The target is the DNA mimic protein DMP19 C-terminal domain-containing protein from Neisseria.

Target sequence: MTDTDTQADRFEQMMWQAVDKLFEQHDGKLESMDGREQELVLIWRAEADIGNGGILQFVCNWGFPAAETTCSVLKKIGAIHSAMLIHRAADALDKEIRRLQSEGKNLKEMWDITQHLDNKTASLLNSLDEQYWQDPDKLYLLGWQYYSGNPVQTVF

Starting binder: MRYRGMSPENILKFIREQALGYLKRHVGLLKRMLEEGEISREEALEAIRELAEEREEYFVSQIRRQFGDDAEELIEKVKEEIKEVREEAEERVR

Predicted starting complex, target first:
């Protein structure tokens, strides 16, 4: 029977291999990779950024389209809670940006929002991060199960 | 974060992106405090230096843990990246 620690380690390695390929063979251009590899890179980016600076960091670094696509990927592999948390954070940020723009704030880049976040939005984002960090879906196990394509989970 | 499966160039790009995001988030908060008169510009610059130093220590320790004695060339490059990131953040509050 497959060791769950081994499965999680293998999924992490699979993501790193896709990221290395992105830079070594695709000049950092995600859209030139095949769809499976694009999905692995998206999950990797979300994991790296959310672990470092929360969902806010992920959305600010990669934008709303990437966050939306990542939510779709997470739903596809069964990581429903993780997808919902990212979606809610992105939705809150989008609403905050629209509010700030309607107030005439000068937002030259995504990161400028951090100067203007109201306390309610900041508290919501912190709560969503805390829930995401609890790993409610066991994301790496789901990733391995989905992307391995290997129904035999013998020897490792 | 597990680094040993990545090329040194990709490790550096990753660390730069992570440090930049971390500092930019705090710069936003610091600029708000400056506008509200809660801190001086000098206090904001010192906060940025302290944050960059903490991030440098964090990434350097991870690299040493994972690469041991082979880590020193990568660590020197990491410190250069963090210095550039710090300077970019400082410029935003000047």
């Amino acid at each position: 029977m497959t060791d769950t620690d081994t499965q999680a380690d293998r999924f992490e390695q699979m993501m790193w291999q896709a990221v290395d390929k992105l830079f070594e063979q695709h000049d950092g251009k995600l859209e030139s990779m095949d769809g499976r590899e694009q999905e692995l890179v998206l999950i990797w980016r979300a994991e790296a950024d959310i672990g470092n600076g929360g969902i806010l960091q992920f959305v600010c670094n990669w934008g709303f389209p990437a966050a939306e696509t990542t939510c779709s990927v997470l739903k596809k592999i069964g990581a429903i809670h993780s997808a919902m948390l990212i979606h809610r954070a992105a939705d809150a940020l989008d609403k905050e940006i629209r509010r700030l723009q309607s107030e005439g704030k000068n937002l030259k880049e995504m990161w400028d929002i951090t100067q203007h976040l109201d306390n309610k939005t900041a508290s919501l984002l912190n709560s969503l991060d805390e829930q995401y960090w609890q790993d409610p879906d066991k994301l790496y196990l789901l990733g391995w199960q989905y992307y391995s394509g290997n129904p035999v989970q013998t020897v490792f | 974060m597990r680094y040993r499966g990545m090329s040194p160039e990709n490790i550096l790009k990753f660390i730069r992106e992570q440090a930049l995001g971390y500092l930019k988030r705090h710069v936003g908060l610091l600029k708000r405090m400056l506008e509200e008169g809660e801190i001086s510009r000098e206090e904001a610059l010192e906060a940025i230096r302290e944050l960059a130093e903490e991030r440098e220590e964090y990434f350097v320790s991870q690299i040493r843990r994972q690469f041991g004695d082979d880590a020193e060339e990568l660590i020197e490059k990491v410190k250069e990246e963090i210095k550039e990131v710090r300077e970019e953040a400082e410029e935003r509050v000047r």

All structures and binding changes here are computer predictions, not laboratory measurements.

## Trial 1: positions 6 and 32

What happens when the binder's methionine 6 goes to asparagine and arginine 32 to glutamine? The design underperforms the starting binder, our first baseline, in silico. Neither has a reliable placement on the target, so contacts cannot say why.

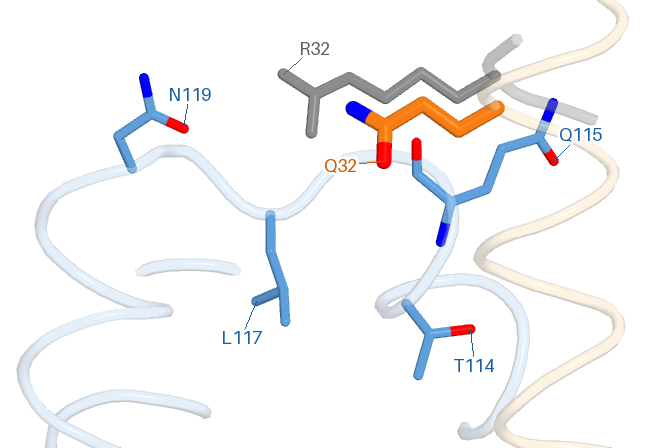
Arginine 32 to glutamine near target Thr114, Gln115 and Leu117, with the old side chain gray, the new one orange and target residues blue. Dashes in these pictures mark polar contacts in a single prediction; the description keeps to bonds found in a majority of the models.

## Trial 2: positions 22 and 28

What about tyrosine 22 to serine with glycine 28 to leucine, both in the first helix? The model finds binding less likely. The placement remains uncertain, leaving the loss unexplained.

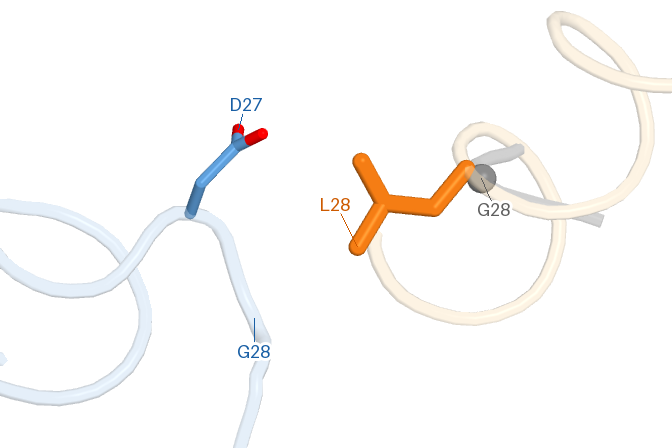
Glycine 28 to leucine near target Asp27 and Gly28, with the old binder overlaid on the new pose.

## Trial 3: position 5

Does glycine 5 to alanine, in the opening loop, matter? Predicted binding is about the same. The added methyl group does not settle the binder's placement, and the baseline stays.

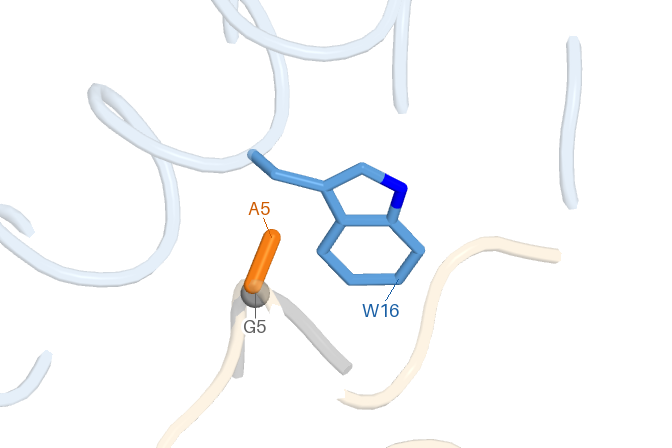
Glycine 5 to alanine beside target Trp16.

## Trial 4: position 55

How does arginine 55 to glutamate, in the second helix, fare? It performs much like the baseline in silico and is not kept. Reversing the charge still gives no dependable interface.

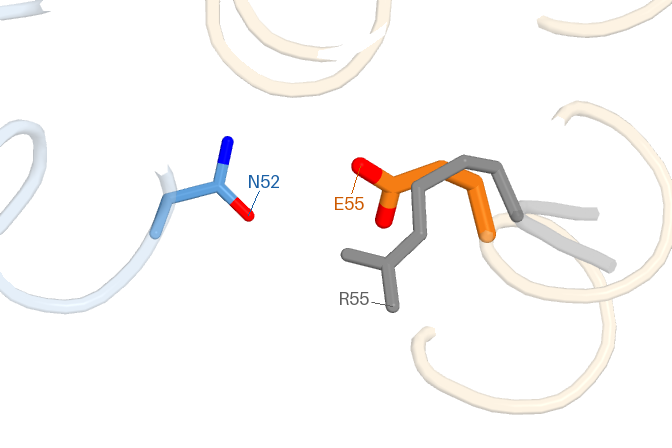
Arginine 55 to glutamate beside target Asn52.

## Trial 5: positions 24 and 92

What follows from lysine 24 to leucine plus arginine 92 to tyrosine? The pair is less likely to bind, by the model. The first and third helices each lose a positive charge, but there are no trustworthy contacts to interpret.

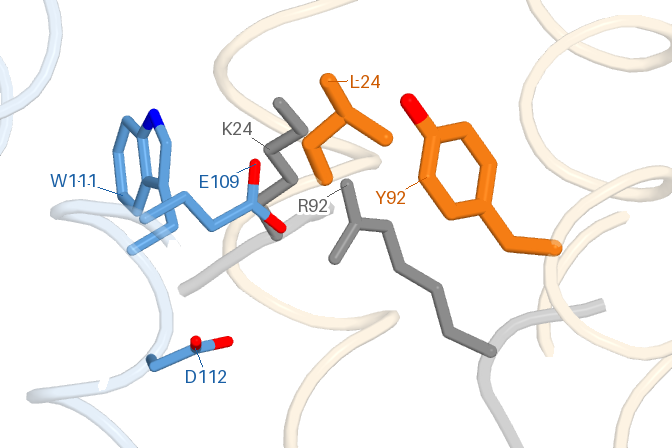
Lysine 24 to leucine and arginine 92 to tyrosine, with target Glu109, Trp111 and Asp112.

## Trial 6: position 25

What does arginine 25 to glycine do? It outperforms the baseline in silico and replaces it. The binder now takes a credible position, with Gly25 in the first helix just grazing target Trp111 and Thr114. Glycine offers little contact itself, so the long, charged arginine may have been obstructing this fit.

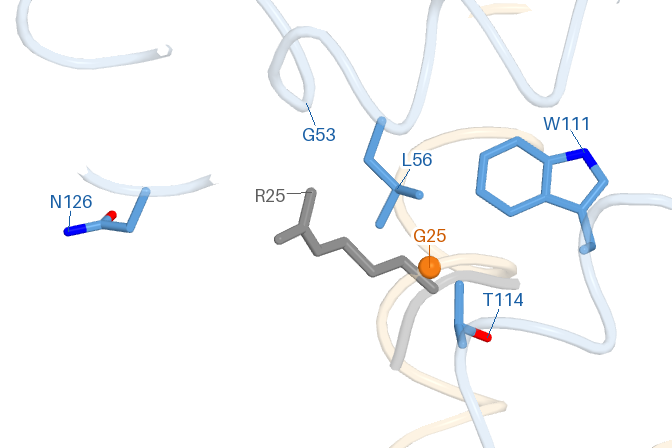
Arginine 25 to glycine near target Trp111 and Thr114.

## Trial 7: positions 7 and 24

How do serine 7 to threonine and lysine 24 to asparagine compare? Together they make binding less likely, by the model. Thr7, like serine, only brushes target Asp20 and Glu24. Asn24 still rests on target Trp111 but loses lysine's salt bridge to Glu109, a possible cost of a shorter, neutral side chain.

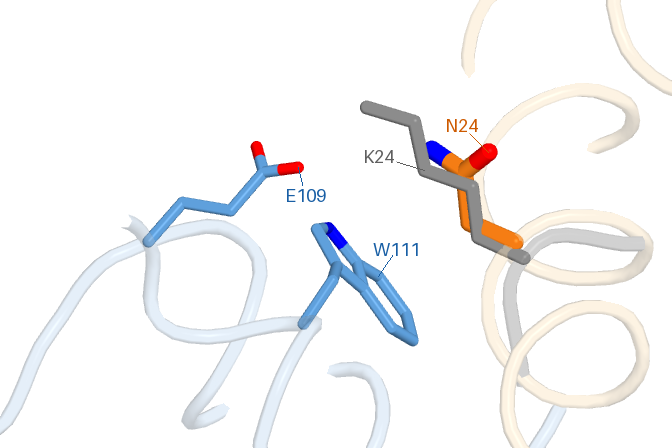
Lysine 24 to asparagine beside target Glu109 and Trp111.

## Trial 8: positions 13 and 55

What if lysine 13 goes to arginine and arginine 55 to lysine? The model rates this design more likely to bind, and it becomes the baseline. Both positions keep their charge and their partners: residue 13 lies against target Phe23, and residue 55 hydrogen-bonds to target Asn52. These unchanged contacts do not explain the gain.

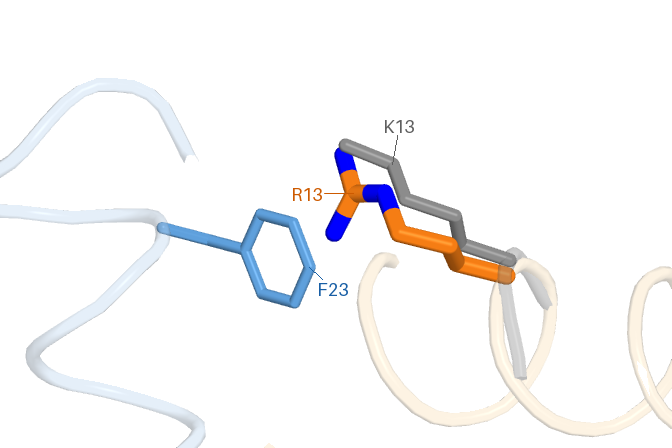
Lysine 13 to arginine beside target Phe23.

## Trial 9: positions 2 and 9

Do arginine 2 to serine and glutamate 9 to lysine shift the prediction? Not appreciably, and the baseline stands. Arg2 had a salt bridge to target Asp9 and backbone hydrogen bonds to Glu12 and Trp16, whereas Ser2 merely skims the latter two. Binder Phe14 also leaves target Ala48, and position 9 has no lasting contact either way. The salt bridge appears dispensable.

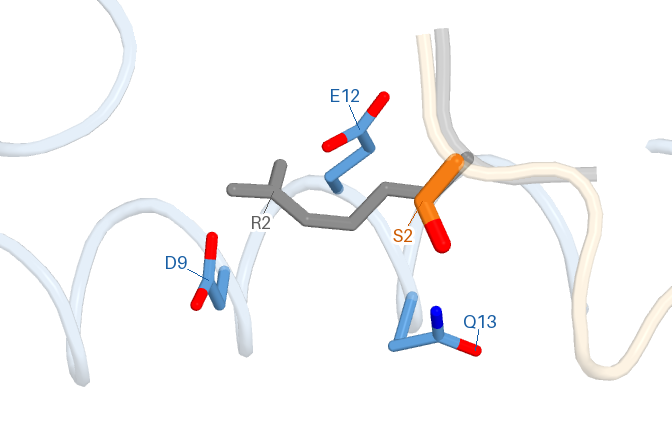
Arginine 2 to serine near target Asp9, Glu12 and Gln13.

## Trial 10: positions 24 and 31

What comes of lysine 24 to phenylalanine with lysine 31 to tyrosine? The design underperforms by a wide margin in silico. The lysines lay against target Trp111 and Gln115, respectively, and now the binder has no reliable placement. Bulky, rigid rings may fit poorly where flexible chains did, though either mutation could be responsible.

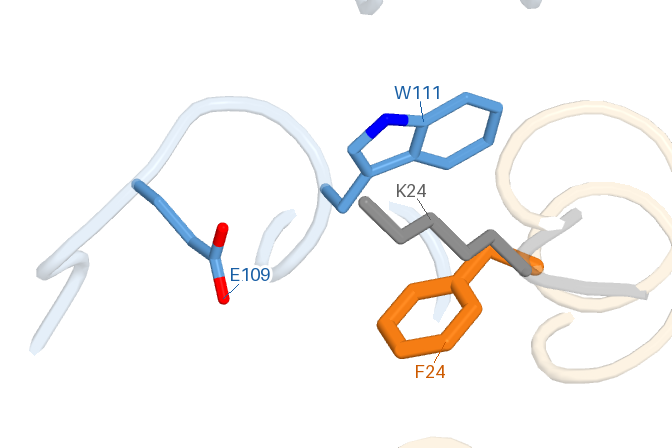
Lysine 24 to phenylalanine near target Glu109 and Trp111.

## Trial 11: positions 2 and 21

And arginine 2 to asparagine with glycine 21 to alanine? Binding is more likely, by the model, so both join the baseline. Asn2 retains only a backbone hydrogen bond to target Glu12. Ala21 nestles against target Gln57 and Trp111, which glycine hardly reached. Its methyl group plausibly fills a gap and steadies the helix, although the pairing prevents separate credit.

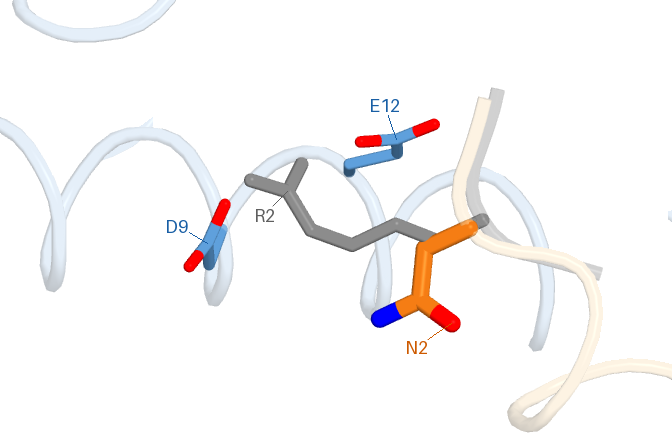
Arginine 2 to asparagine near target Asp9 and Glu12.

## Trial 12: positions 21 and 24

What is the effect of alanine 21 to glycine plus lysine 24 to arginine? The model makes binding far less likely. Arg24 stays on target Trp111 and adds a salt bridge to Glu109, but Gly21 loosens contact with Gln57 and Trp111. Binder Gln18 loses its hydrogen bond to Gln57, and binder Asn10 shifts from Asp20 to Phe23. Close packing here may matter more than an added charge pair.

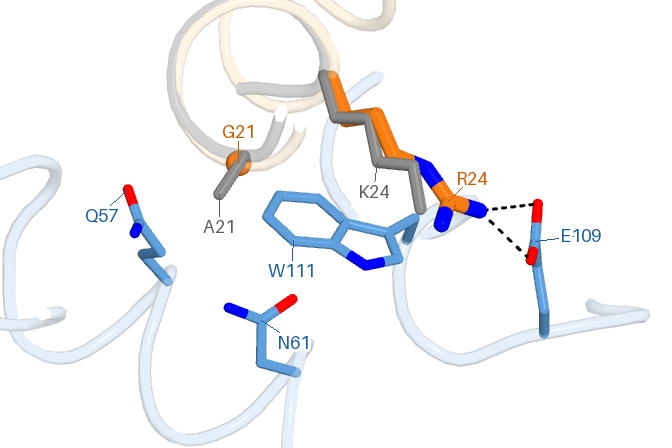
Alanine 21 to glycine and lysine 24 to arginine, with target Gln57, Glu109 and Trp111.

## Trial 13: positions 5 and 63

How does glycine 5 to alanine fare alongside isoleucine 63 to leucine? The pair is level with the baseline in silico and is set aside. Ala5 presses on target Trp16, where glycine only brushed Trp16 and Asp20, yet no clear benefit follows. Position 63 makes no sustained target contact before or after.

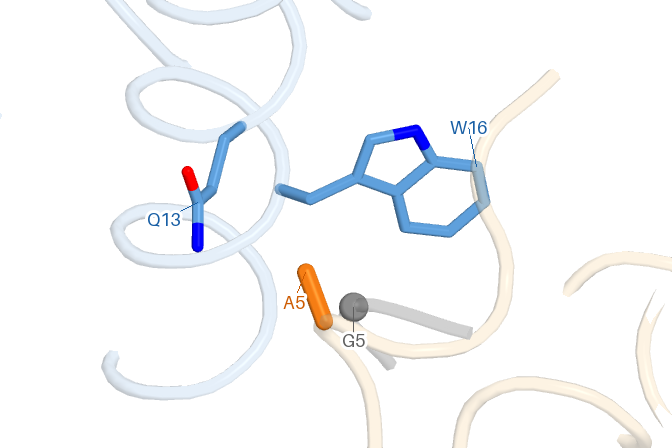
Glycine 5 to alanine near target Gln13 and Trp16.

## Trial 14: position 1

Does methionine 1 to serine make a difference? The predicted chance of binding hardly moves, so the baseline holds. Methionine's packing on target Trp16 gives way to light contact with Glu12 and Trp16, and binder Asn10 slips off Asp20. A long hydrophobic side chain seems unnecessary here.

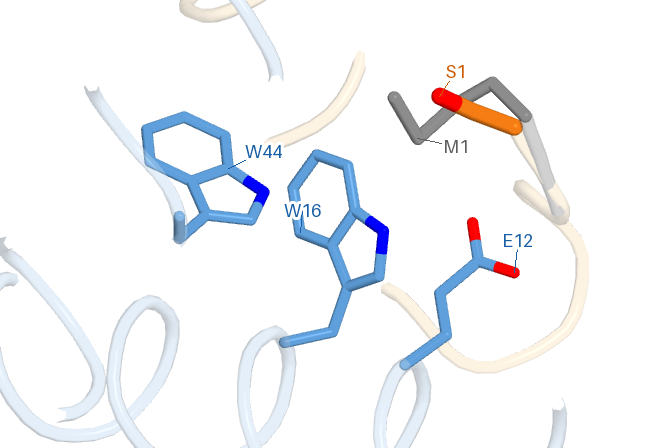
Methionine 1 to serine near target Glu12, Trp16 and Trp44.

## Trial 15: positions 1, 5, 31 and 58

What results from combining methionine 1 to serine, glycine 5 to alanine, lysine 31 to leucine and tyrosine 58 to alanine? The combination outperforms the baseline in silico and is kept. Binder Ser1 stays on target Trp16 and adds a backbone hydrogen bond to Glu12. Binder Asn2, Tyr3 and Ala5 now pack against Trp16 too, and Met6 against Asp20.

Leu31 keeps lysine's contact with target Gln115, while position 58 still has no steady partner. Binder Asn10 and Gln18 lose packing on Asp20 and Ala48, respectively. A snugger loop around Trp16 may explain the gain, but no single mutation can claim it.

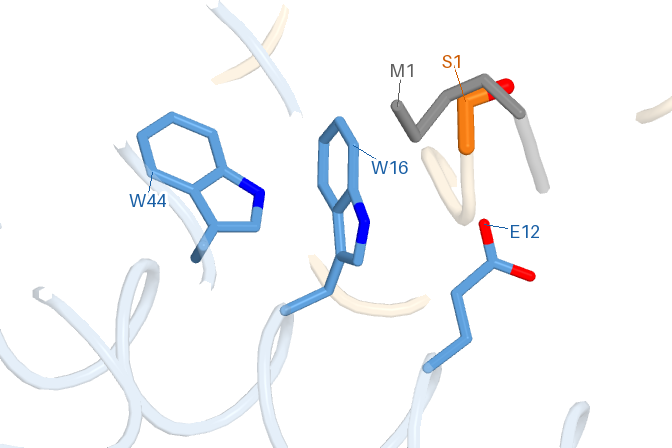
Methionine 1 to serine, shown with target Glu12, Trp16 and Trp44.

## What this target wants

The best design, from trial 15, has a confidently modelled interface and is predicted to be far more likely to bind than the start.

Final binder: SNYRAMSPENILRFIREQALAYLKGHVGLLLRMLEEGEISREEALEAIRELAEEKEEAFVSQIRRQFGDDAEELIEKVKEEIKEVREEAEERVR

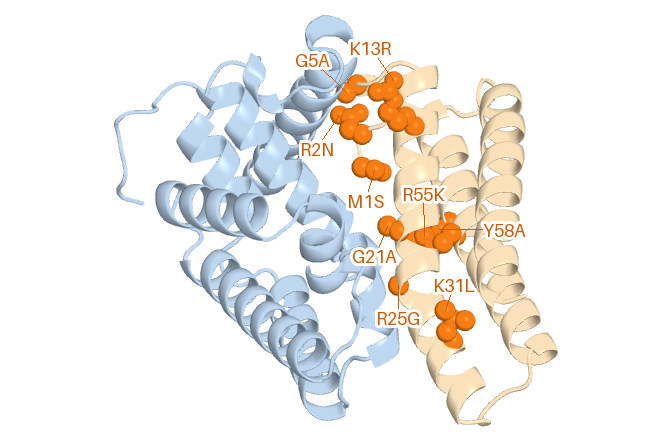
The final complex, with the target pale blue, the binder pale orange and side chains that differ from the start as orange spheres.

The predictions favor an opening loop that covers target Trp16, with small residues accommodated at binder positions 1 and 5, and hydrophobic Met6 and Phe14 against the same ring. Polar binder residues supply hydrogen bonds: Ser7 and Asn10 to target Asp20 and Glu24, Gln18 to Asp49, Asn52 and Gln57, and Lys55 to Asn52. Binder Arg13 rests on target Phe23, while Leu31, Arg32 and Glu35 gather around target Gln115. Several of these residues were never varied, so their roles rest on modelled contacts alone.

Near target Trp111, the predictions favor alanine at binder position 21, lysine at 24 and glycine at 25, the last being the only gain traced to a single mutation. They argue against arginine at 25 and against replacing Lys24, since every design that replaced it underperformed, though always with a second mutation. Close fit appears to count for more than extra salt bridges.